Designing a nanobody against NrdH-redoxin

Target, NrdH-redoxin from Arthrobacter: MDPVSGPTPTLELITKNECHLCTDARAVVARVAADLGLAWSETGIDGDAGLTARYGEEIPVVLVDGVPRDFWHIDPVRLRTVLERSMGV

Starting nanobody (VHH): QVQLQESGGGLVQAGGSLRLSCAASGTISRIYQMGWYRQAPGKEREFVATINIDGDTDYADSVKGRFTISRDNAKNTVYLQMNSLKPEDTAVYYCAVHIEDEEAKIYWGQGTQVTVSS

Co-folded model of the target and the binder:
Amino acid sequence: MDPVSGPTPTLELITKNECHLCTDARAVVARVAADLGLAWSETGIDGDAGLTARYGEEIPVVLVDGVPRDFWHIDPVRLRTVLERSMGV
Amino acid sequence: QVQLQESGGGLVQAGGSLRLSCAASGTISRIYQMGWYRQAPGKEREFVATINIDGDTDYADSVKGRFTISRDNAKNTVYLQMNSLKPEDTAVYYCAVHIEDEEAKIYWGQGTQVTVSS
Repeated sequence: MDPVSGPTPTLELITKNECHLCTDARAVVARVAADLGLAWSETGIDGDAGLTARYGEEIPVVLVDGVPRDFWHIDPVRLRTVLERSMGV
Repeated sequence: QVQLQESGGGLVQAGGSLRLSCAASGTISRIYQMGWYRQAPGKEREFVATINIDGDTDYADSVKGRFTISRDNAKNTVYLQMNSLKPEDTAVYYCAVHIEDEEAKIYWGQGTQVTVSS
């Protein structure tokens, strides 16, 4: 049985083209991920009707284990706290 | 649950000013960000401005220098001061708030119409 922390959390940033807030969001996610030794991915909604319907009014969105944890301005301290809890530290 | 009440919309001549307000009420743990979006007929809803709990602001390029966002944390209220209004600012303006319990959630207002006549 895995401990409560479980394995490495997934970290994903949902973005779109022509997104004013996405540049800063990428920088925050990249920095926090690097500090914690985590991989992360970016998913653009452009050209995908399902993703646009789901996230288009919330971009940028940070997902941890598939669950939205922050929007718009991404707070690096909150993101780190969420990820550390997932990792059991 | 959270309720948002927007006010301050209306009809104004180009070059004029309006001030929008949005008060959040209900069961509110902590509002991390508040913001304004707008949607003109036939267009997608677009970002206008946001302000976080520390008072850091960001603006869409199309409104920078003309619009000012502010918040009153004691009243859970966000404001949008709109100066030098242009006909292209005509839209329904939506208040949005970001509240986190176990999962981050965004609550949206019903919108308030702003019409800028030439």

The site comprises the target's strand from Val67 to Phe71, loop residues His20, Glu57 to Ile59, Trp72, His73 and Asp75, and helix residues Leu21 and Arg78. The nanobody meets it with its three CDR loops and part of its framework. Numbering is sequential along each chain and follows no antibody scheme.

All structures and outcomes here come from computed models of the interface, not from measurement. Each mutant carries swaps in the binder and is compared with the template, the best design so far.

1. Q: Is it correct to say that T57V+D58E+A104L outperforms the template in predicted binding? A: Incorrect; it underperforms. In CDR2, Thr57 has no lasting contact, while Asp58 rests on the target's Leu21, near its like-charged Asp24. Ala104 in CDR3 makes a backbone hydrogen bond to the target's Pro68 and lies against Arg69 and Phe71. Leucine may crowd that spot, but the mutant cannot be placed reliably, so the cause stays open.

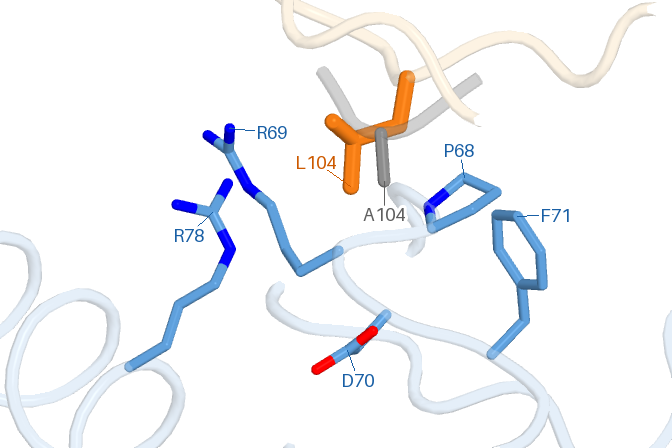
A104L beside the target's Pro68, Arg69 and Phe71, with the old side chain gray, the new one orange and target residues blue. Here and below, any dashes link polar atoms that lie close in one sampled model; the text follows the consensus of the predictions, so the two can differ.

2. Q: Is predicted binding lower or higher after Y59T? A: Neither; it is essentially the same, and the template stays. Tyr59 in CDR2 only grazes the target's His20, whereas threonine makes a backbone hydrogen bond to it. The binder's Tyr32 also gains a hydrogen bond and packing with the target's Asp75. These additions bring no clear benefit, and the tyrosine ring at 59 seems dispensable.

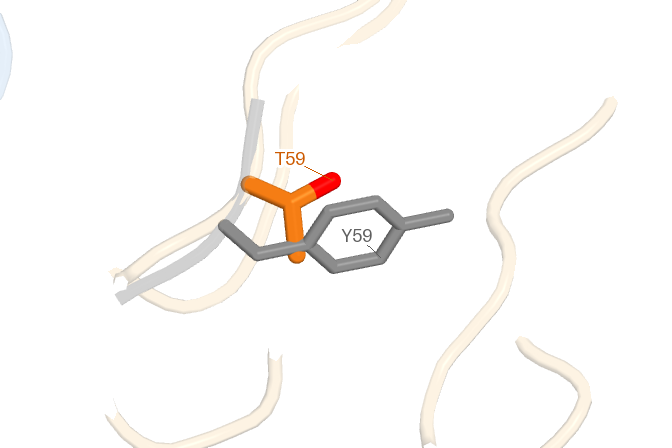
Y59T, with no target residue near enough to be drawn.

3. Q: Should Y32E+E100P+A104P be considered a downgrade? A: Yes, a predicted downgrade. In the template, Tyr32 in CDR1 leans on the target's Arg78, and Glu100 in CDR3 forms a salt bridge with it. Proline removes the charge at 100 and the backbone NH at 104, where alanine bonds to the target's Pro68. Either loss could matter, but with no dependable pose, no swap can be singled out.

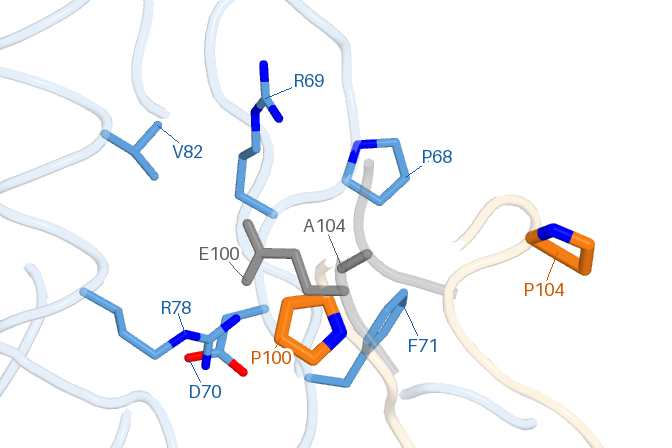
A104P and E100P laid onto the earlier design's pose, near the target's Pro68, Arg69, Phe71 and Arg78.

4. Q: Can T50I out-bind the template? A: Yes, it is predicted to, and it becomes the template. Thr50 in CDR2 only brushes the target's Trp72 and His73, while isoleucine packs against Trp72. A larger, nonpolar side chain probably covers the indole ring better than threonine does with its hydroxyl.

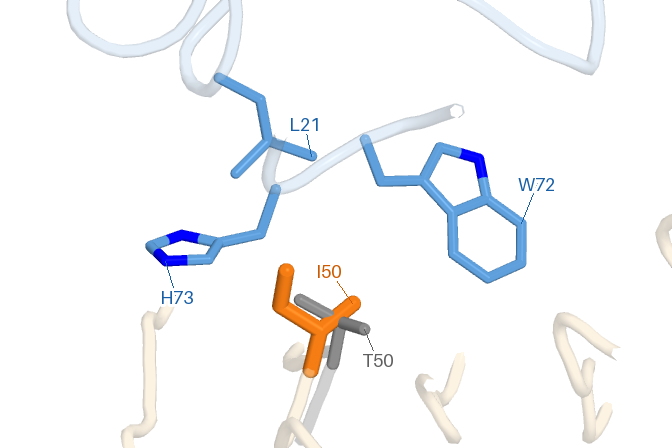
T50I with the target's Leu21, Trp72 and His73.

5. Q: With N52L+D58M+K105N, does the binder hold onto the target any differently? A: Yes, it is predicted to lose hold. Asn52 in CDR2 has no regular partner, and Lys105 in CDR3 just skims the target's Phe71. Asp58 by now hydrogen-bonds to the target's His20, which methionine cannot do in the same way. The mutant's placement is uncertain, so contacts cannot explain the decline.

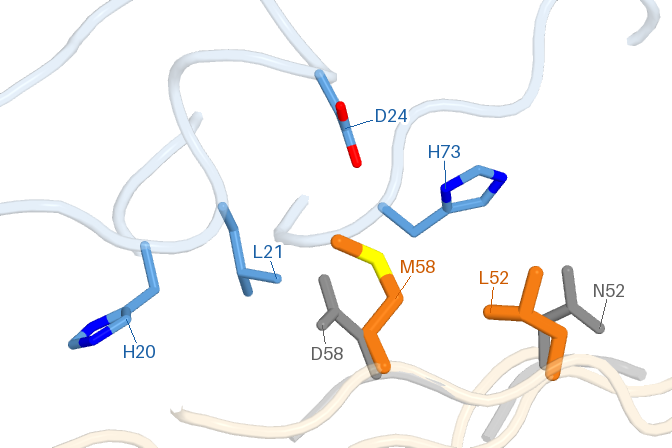
D58M and N52L near the target's His20, Leu21, Asp24 and His73.

6. Q: True or false: with Y59S+E103P, the binder is no longer predicted to bind as well as the template. A: False; predicted binding improves, and both swaps are kept. Ser59 retains the backbone hydrogen bond that Tyr59 makes to the target's His20 in this template. Pro103 in CDR3, like the glutamate before it, lightly touches the target's Val67 and Pro68. What is new is a salt bridge from the binder's Glu102 to the target's Arg69. Proline may stiffen the loop and position its neighbour, though neither swap is tested alone.

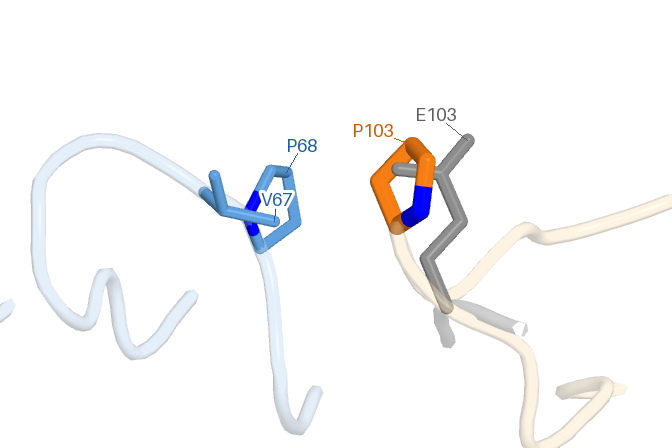
E103P beside the target's Val67 and Pro68.

7. Q: Is it correct that D54L+D58I+A96M outperforms the template? A: Incorrect; it is predicted to underperform badly. Position 54 in CDR2 stays out of steady contact. Ile58 trades aspartate's contacts with the target's His20 for packing on Leu21. Met96, at the base of CDR3, touches the target's Trp72 as alanine does, and the binder's Trp108 now joins it. However, the binder's Tyr37 loses its hydrogen bond to Trp72, Gln33 its packing there, and Ser59 its bond to His20. Methionine's bulk may disturb the fit around Trp72.

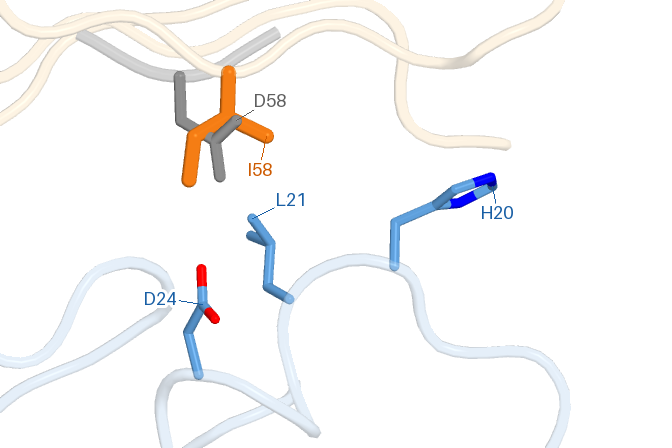
D58I near the target's His20, Leu21 and Asp24.

8. Q: Is predicted binding lower or higher after S59Q+E102D+P103I? A: Lower. Gln59 lacks serine's bond to the target's His20, and the shorter Asp102 loses the salt bridge to Arg69. Ile103 reaches the target's Arg69, Asp70 and Arg78, but the binder's Ala104 gives up its bond to Pro68 and its packing on Arg69, and His98 leaves Asp70. CDR3 appears to rearrange, with the new packing failing to repay the losses.

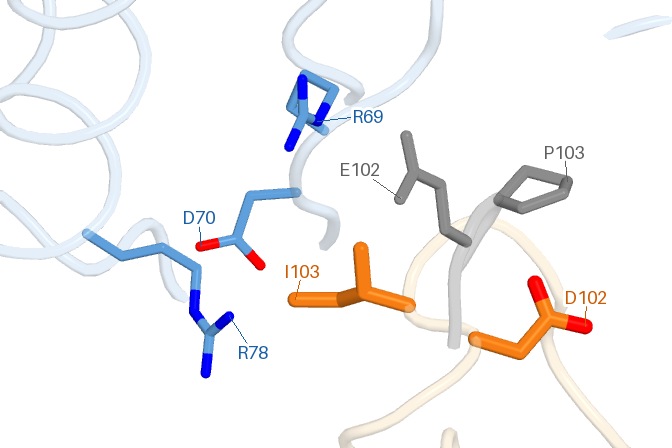
P103I and E102D near the target's Arg69, Asp70 and Arg78, with the old binder laid onto the new pose.

9. Q: Should I106Q count as a downgrade? A: Yes, a large predicted downgrade. Ile106 in CDR3 packs against the target's Glu58, Phe71 and Trp72, and glutamine touches the same residues. The likely difference is chemistry: burying a polar amide against aromatic rings strips away its water without supplying good hydrogen-bond partners.

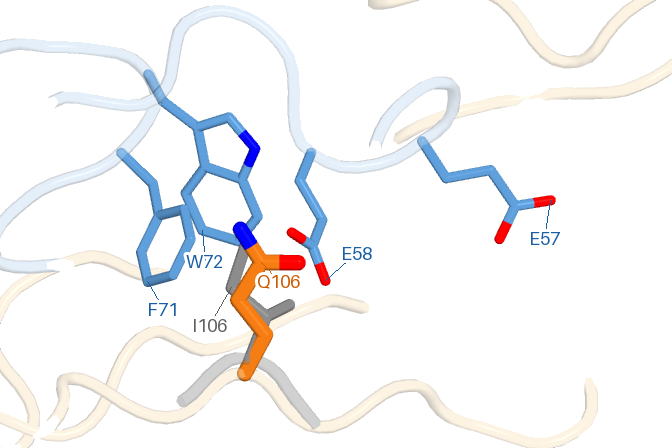
I106Q among the target's Glu57, Glu58, Phe71 and Trp72.

10. Q: Can Y32R+D54Y+D58I out-bind the template? A: Yes, in the prediction it can, and all three swaps carry forward. Arg32 forms a salt bridge with the target's Asp75, although it still lies against Arg78, now a like charge. Tyr54 hydrogen-bonds to Asp75, where aspartate had no steady contact. Ile58 gives up the bond to the target's His20, but packs on Leu21 and His73 and removes the negative charge near Asp24. Credit cannot be divided, but D58I also appears in mutant 7, so its effect seems to depend on the accompanying swaps.

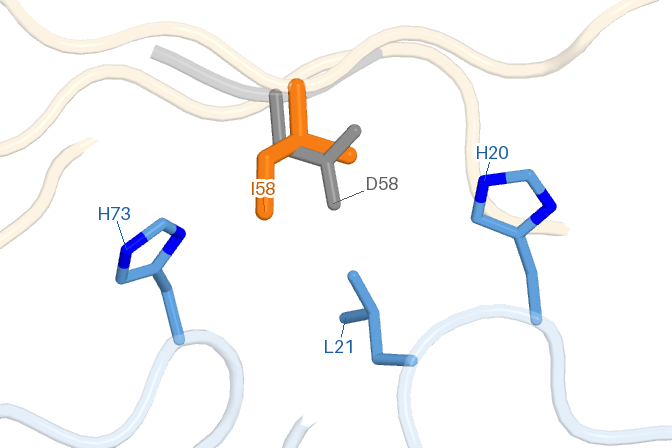
D58I with the target's His20, Leu21 and His73.

11. Q: With I106V, does the binder hold on any differently? A: Not really; the predicted hold is as before, and Ile106 stays. Valine keeps the packing on the target's Glu58, Phe71 and Trp72, and the binder's Gln33 adds a hydrogen bond to the target's Asp70. Compared with glutamine, this suggests that a branched, nonpolar side chain matters more here than one extra carbon.

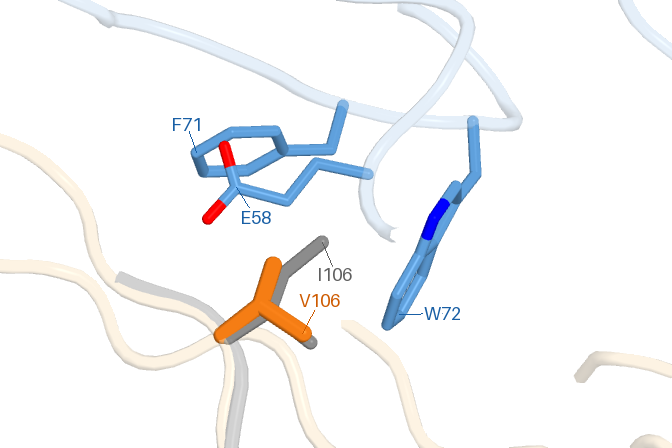
I106V against the target's Glu58, Phe71 and Trp72.

12. Q: True or false: with S59N+V97N+P103G, predicted binding no longer matches the template's. A: True; it is much weaker. Asn59 loses what is now a light touch on the target's His20, and Asn97 in CDR3 grazes Trp72 as valine does. Gly103 leaves the target's Val67 and Pro68, the pose moves, and the binder's Glu102 parts from Arg69. Glycine may loosen the loop, or asparagine may unsettle its base.

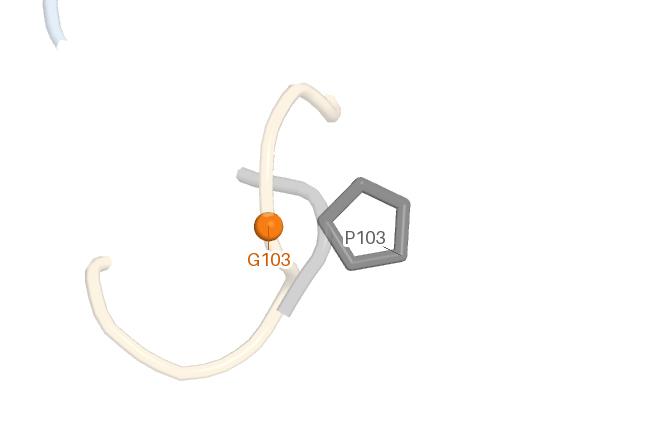
P103G with the old binder laid onto the new pose and no target residue within drawing range.

13. Q: Is it correct that A96Y outperforms the template? A: Incorrect; its predicted binding is far poorer. Ala96 sits directly against the target's Trp72, and with tyrosine no trustworthy pose emerges. There is probably room only for a small side chain, which also fits the methionine in mutant 7.

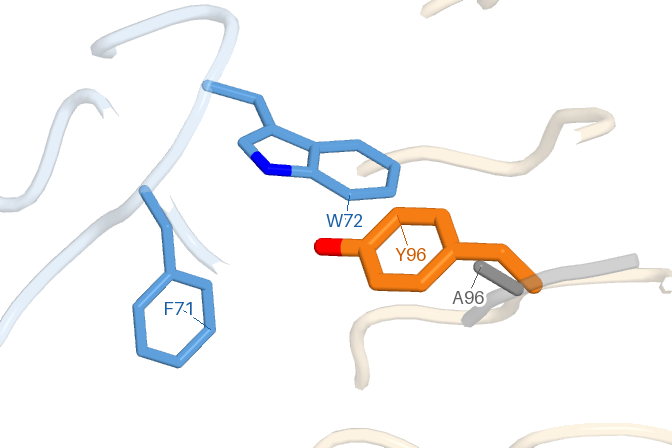
A96Y next to the target's Phe71 and Trp72.

14. Q: Is predicted binding lower or higher after Y54R+E102D+I106Y? A: Much lower. Arg54 turns the hydrogen bond with the target's Asp75 into a salt bridge, and Asp102 keeps the bridge to Arg69 but loses the packing. Tyr106 extends isoleucine's contacts to the target's Glu57. The binder's Gln33 gains a bond to Asp70 and Trp108 reaches Trp72, yet Gln33 and Tyr37 lose their contacts with Trp72, and Ile50 comes off Leu21. The resemblance to mutant 7 suggests crowding around the target's Trp72, though I106Y is not isolated.

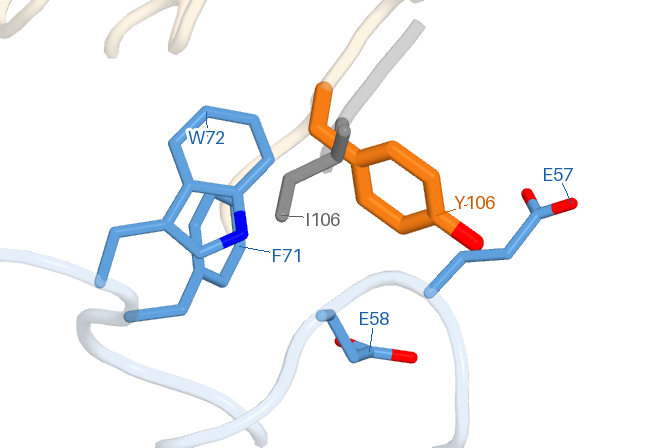
I106Y among the target's Glu57, Glu58, Phe71 and Trp72.

15. Q: Is V97Y a downgrade from the template? A: Yes, a steep one in the prediction. Val97 makes only marginal contact with the target's Trp72, and the mutant has no reliable pose, so contacts explain little. Valine may support the shape of CDR3 in a way that neither tyrosine nor asparagine does.

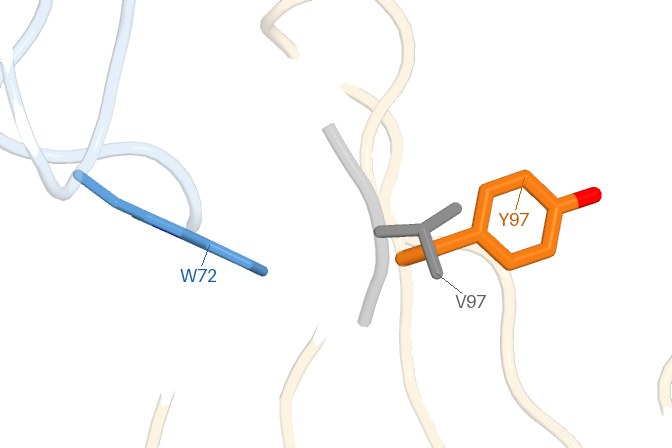
V97Y near the target's Trp72.

16. Q: Can E100D out-bind the template? A: Yes, it is expected to, and it becomes the template. Glu100, which bridged to the target's Arg78 in the starting design, now hardly reaches it. Aspartate restores the salt bridge. Its shorter, less flexible side chain may hold the same charge in a better position.

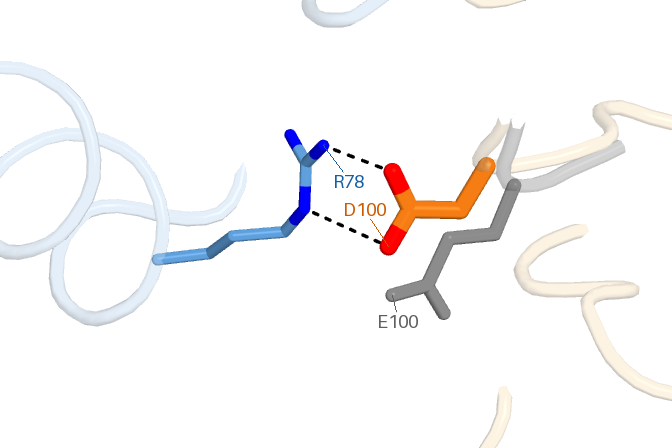
E100D with the target's Arg78.

17. Q: With D100Y, does the binder hold on any differently? A: Yes, it is predicted to lose much of its hold. Tyrosine packs against the target's Arg78, but the salt bridge is gone. A neutral ring seems a poor substitute for an acid here, perhaps especially with the binder's positive Arg32 also near Arg78.

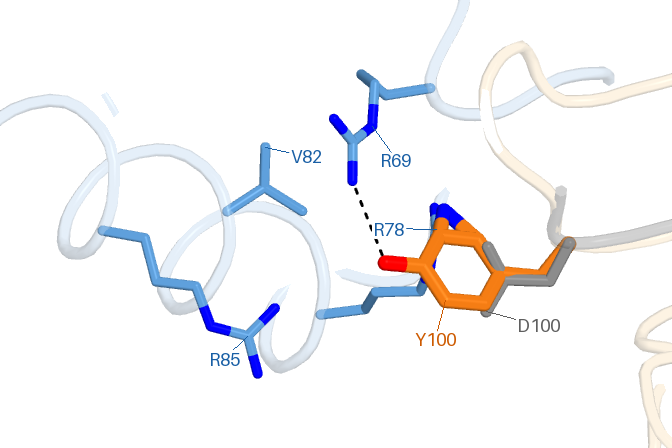
D100Y near the target's Arg69, Arg78, Val82 and Arg85.

The best design is mutant 16, which carries Y32R+T50I+D54Y+D58I+Y59S+E100D+E103P. It has a confidently modelled interface and is predicted to bind far better than the start.

Final sequence: QVQLQESGGGLVQAGGSLRLSCAASGTISRIRQMGWYRQAPGKEREFVAIINIYGDTISADSVKGRFTISRDNAKNTVYLQMNSLKPEDTAVYYCAVHIDDEPAKIYWGQGTQVTVSS

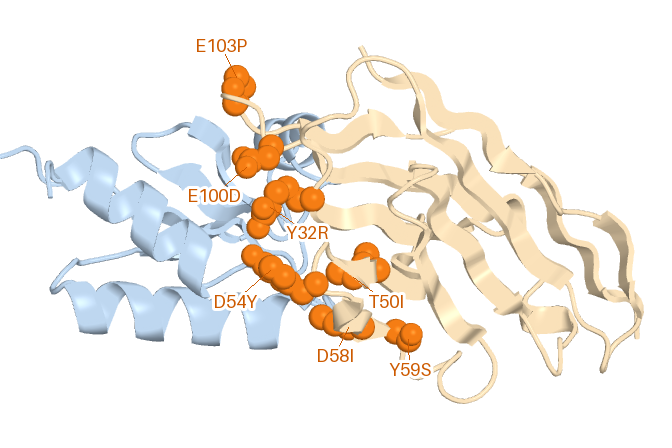
The final complex, with the target pale blue, the binder pale orange and side chains that differ from the start as orange spheres.

The predictions favor a close fit around the target's Phe71 and Trp72. On the binder, that means a small Ala96, isoleucine at 50, and isoleucine or valine at 106, with Gln33, Tyr37 and His98 keeping their contacts. The binder's Phe47 and Ile58 extend the packing to the target's Leu21.

Around this core, they favor complementary polar partners: an acid at binder position 100, preferably aspartate, for the target's Arg78, Glu102 for its Arg69, and Arg32 and Tyr54 for its Asp75. The best design also keeps Pro103, the backbone bond from Ala104 to the target's Pro68, and that from Ser59 to its His20. Of these, only position 100 is tested alone for benefit.

They disfavor bulk at binder positions 96 and 97, a polar amide and possibly a large ring at 106, and loss of the charge at 100. Added contacts seem to count for little when the fit around the target's Trp72 is disturbed.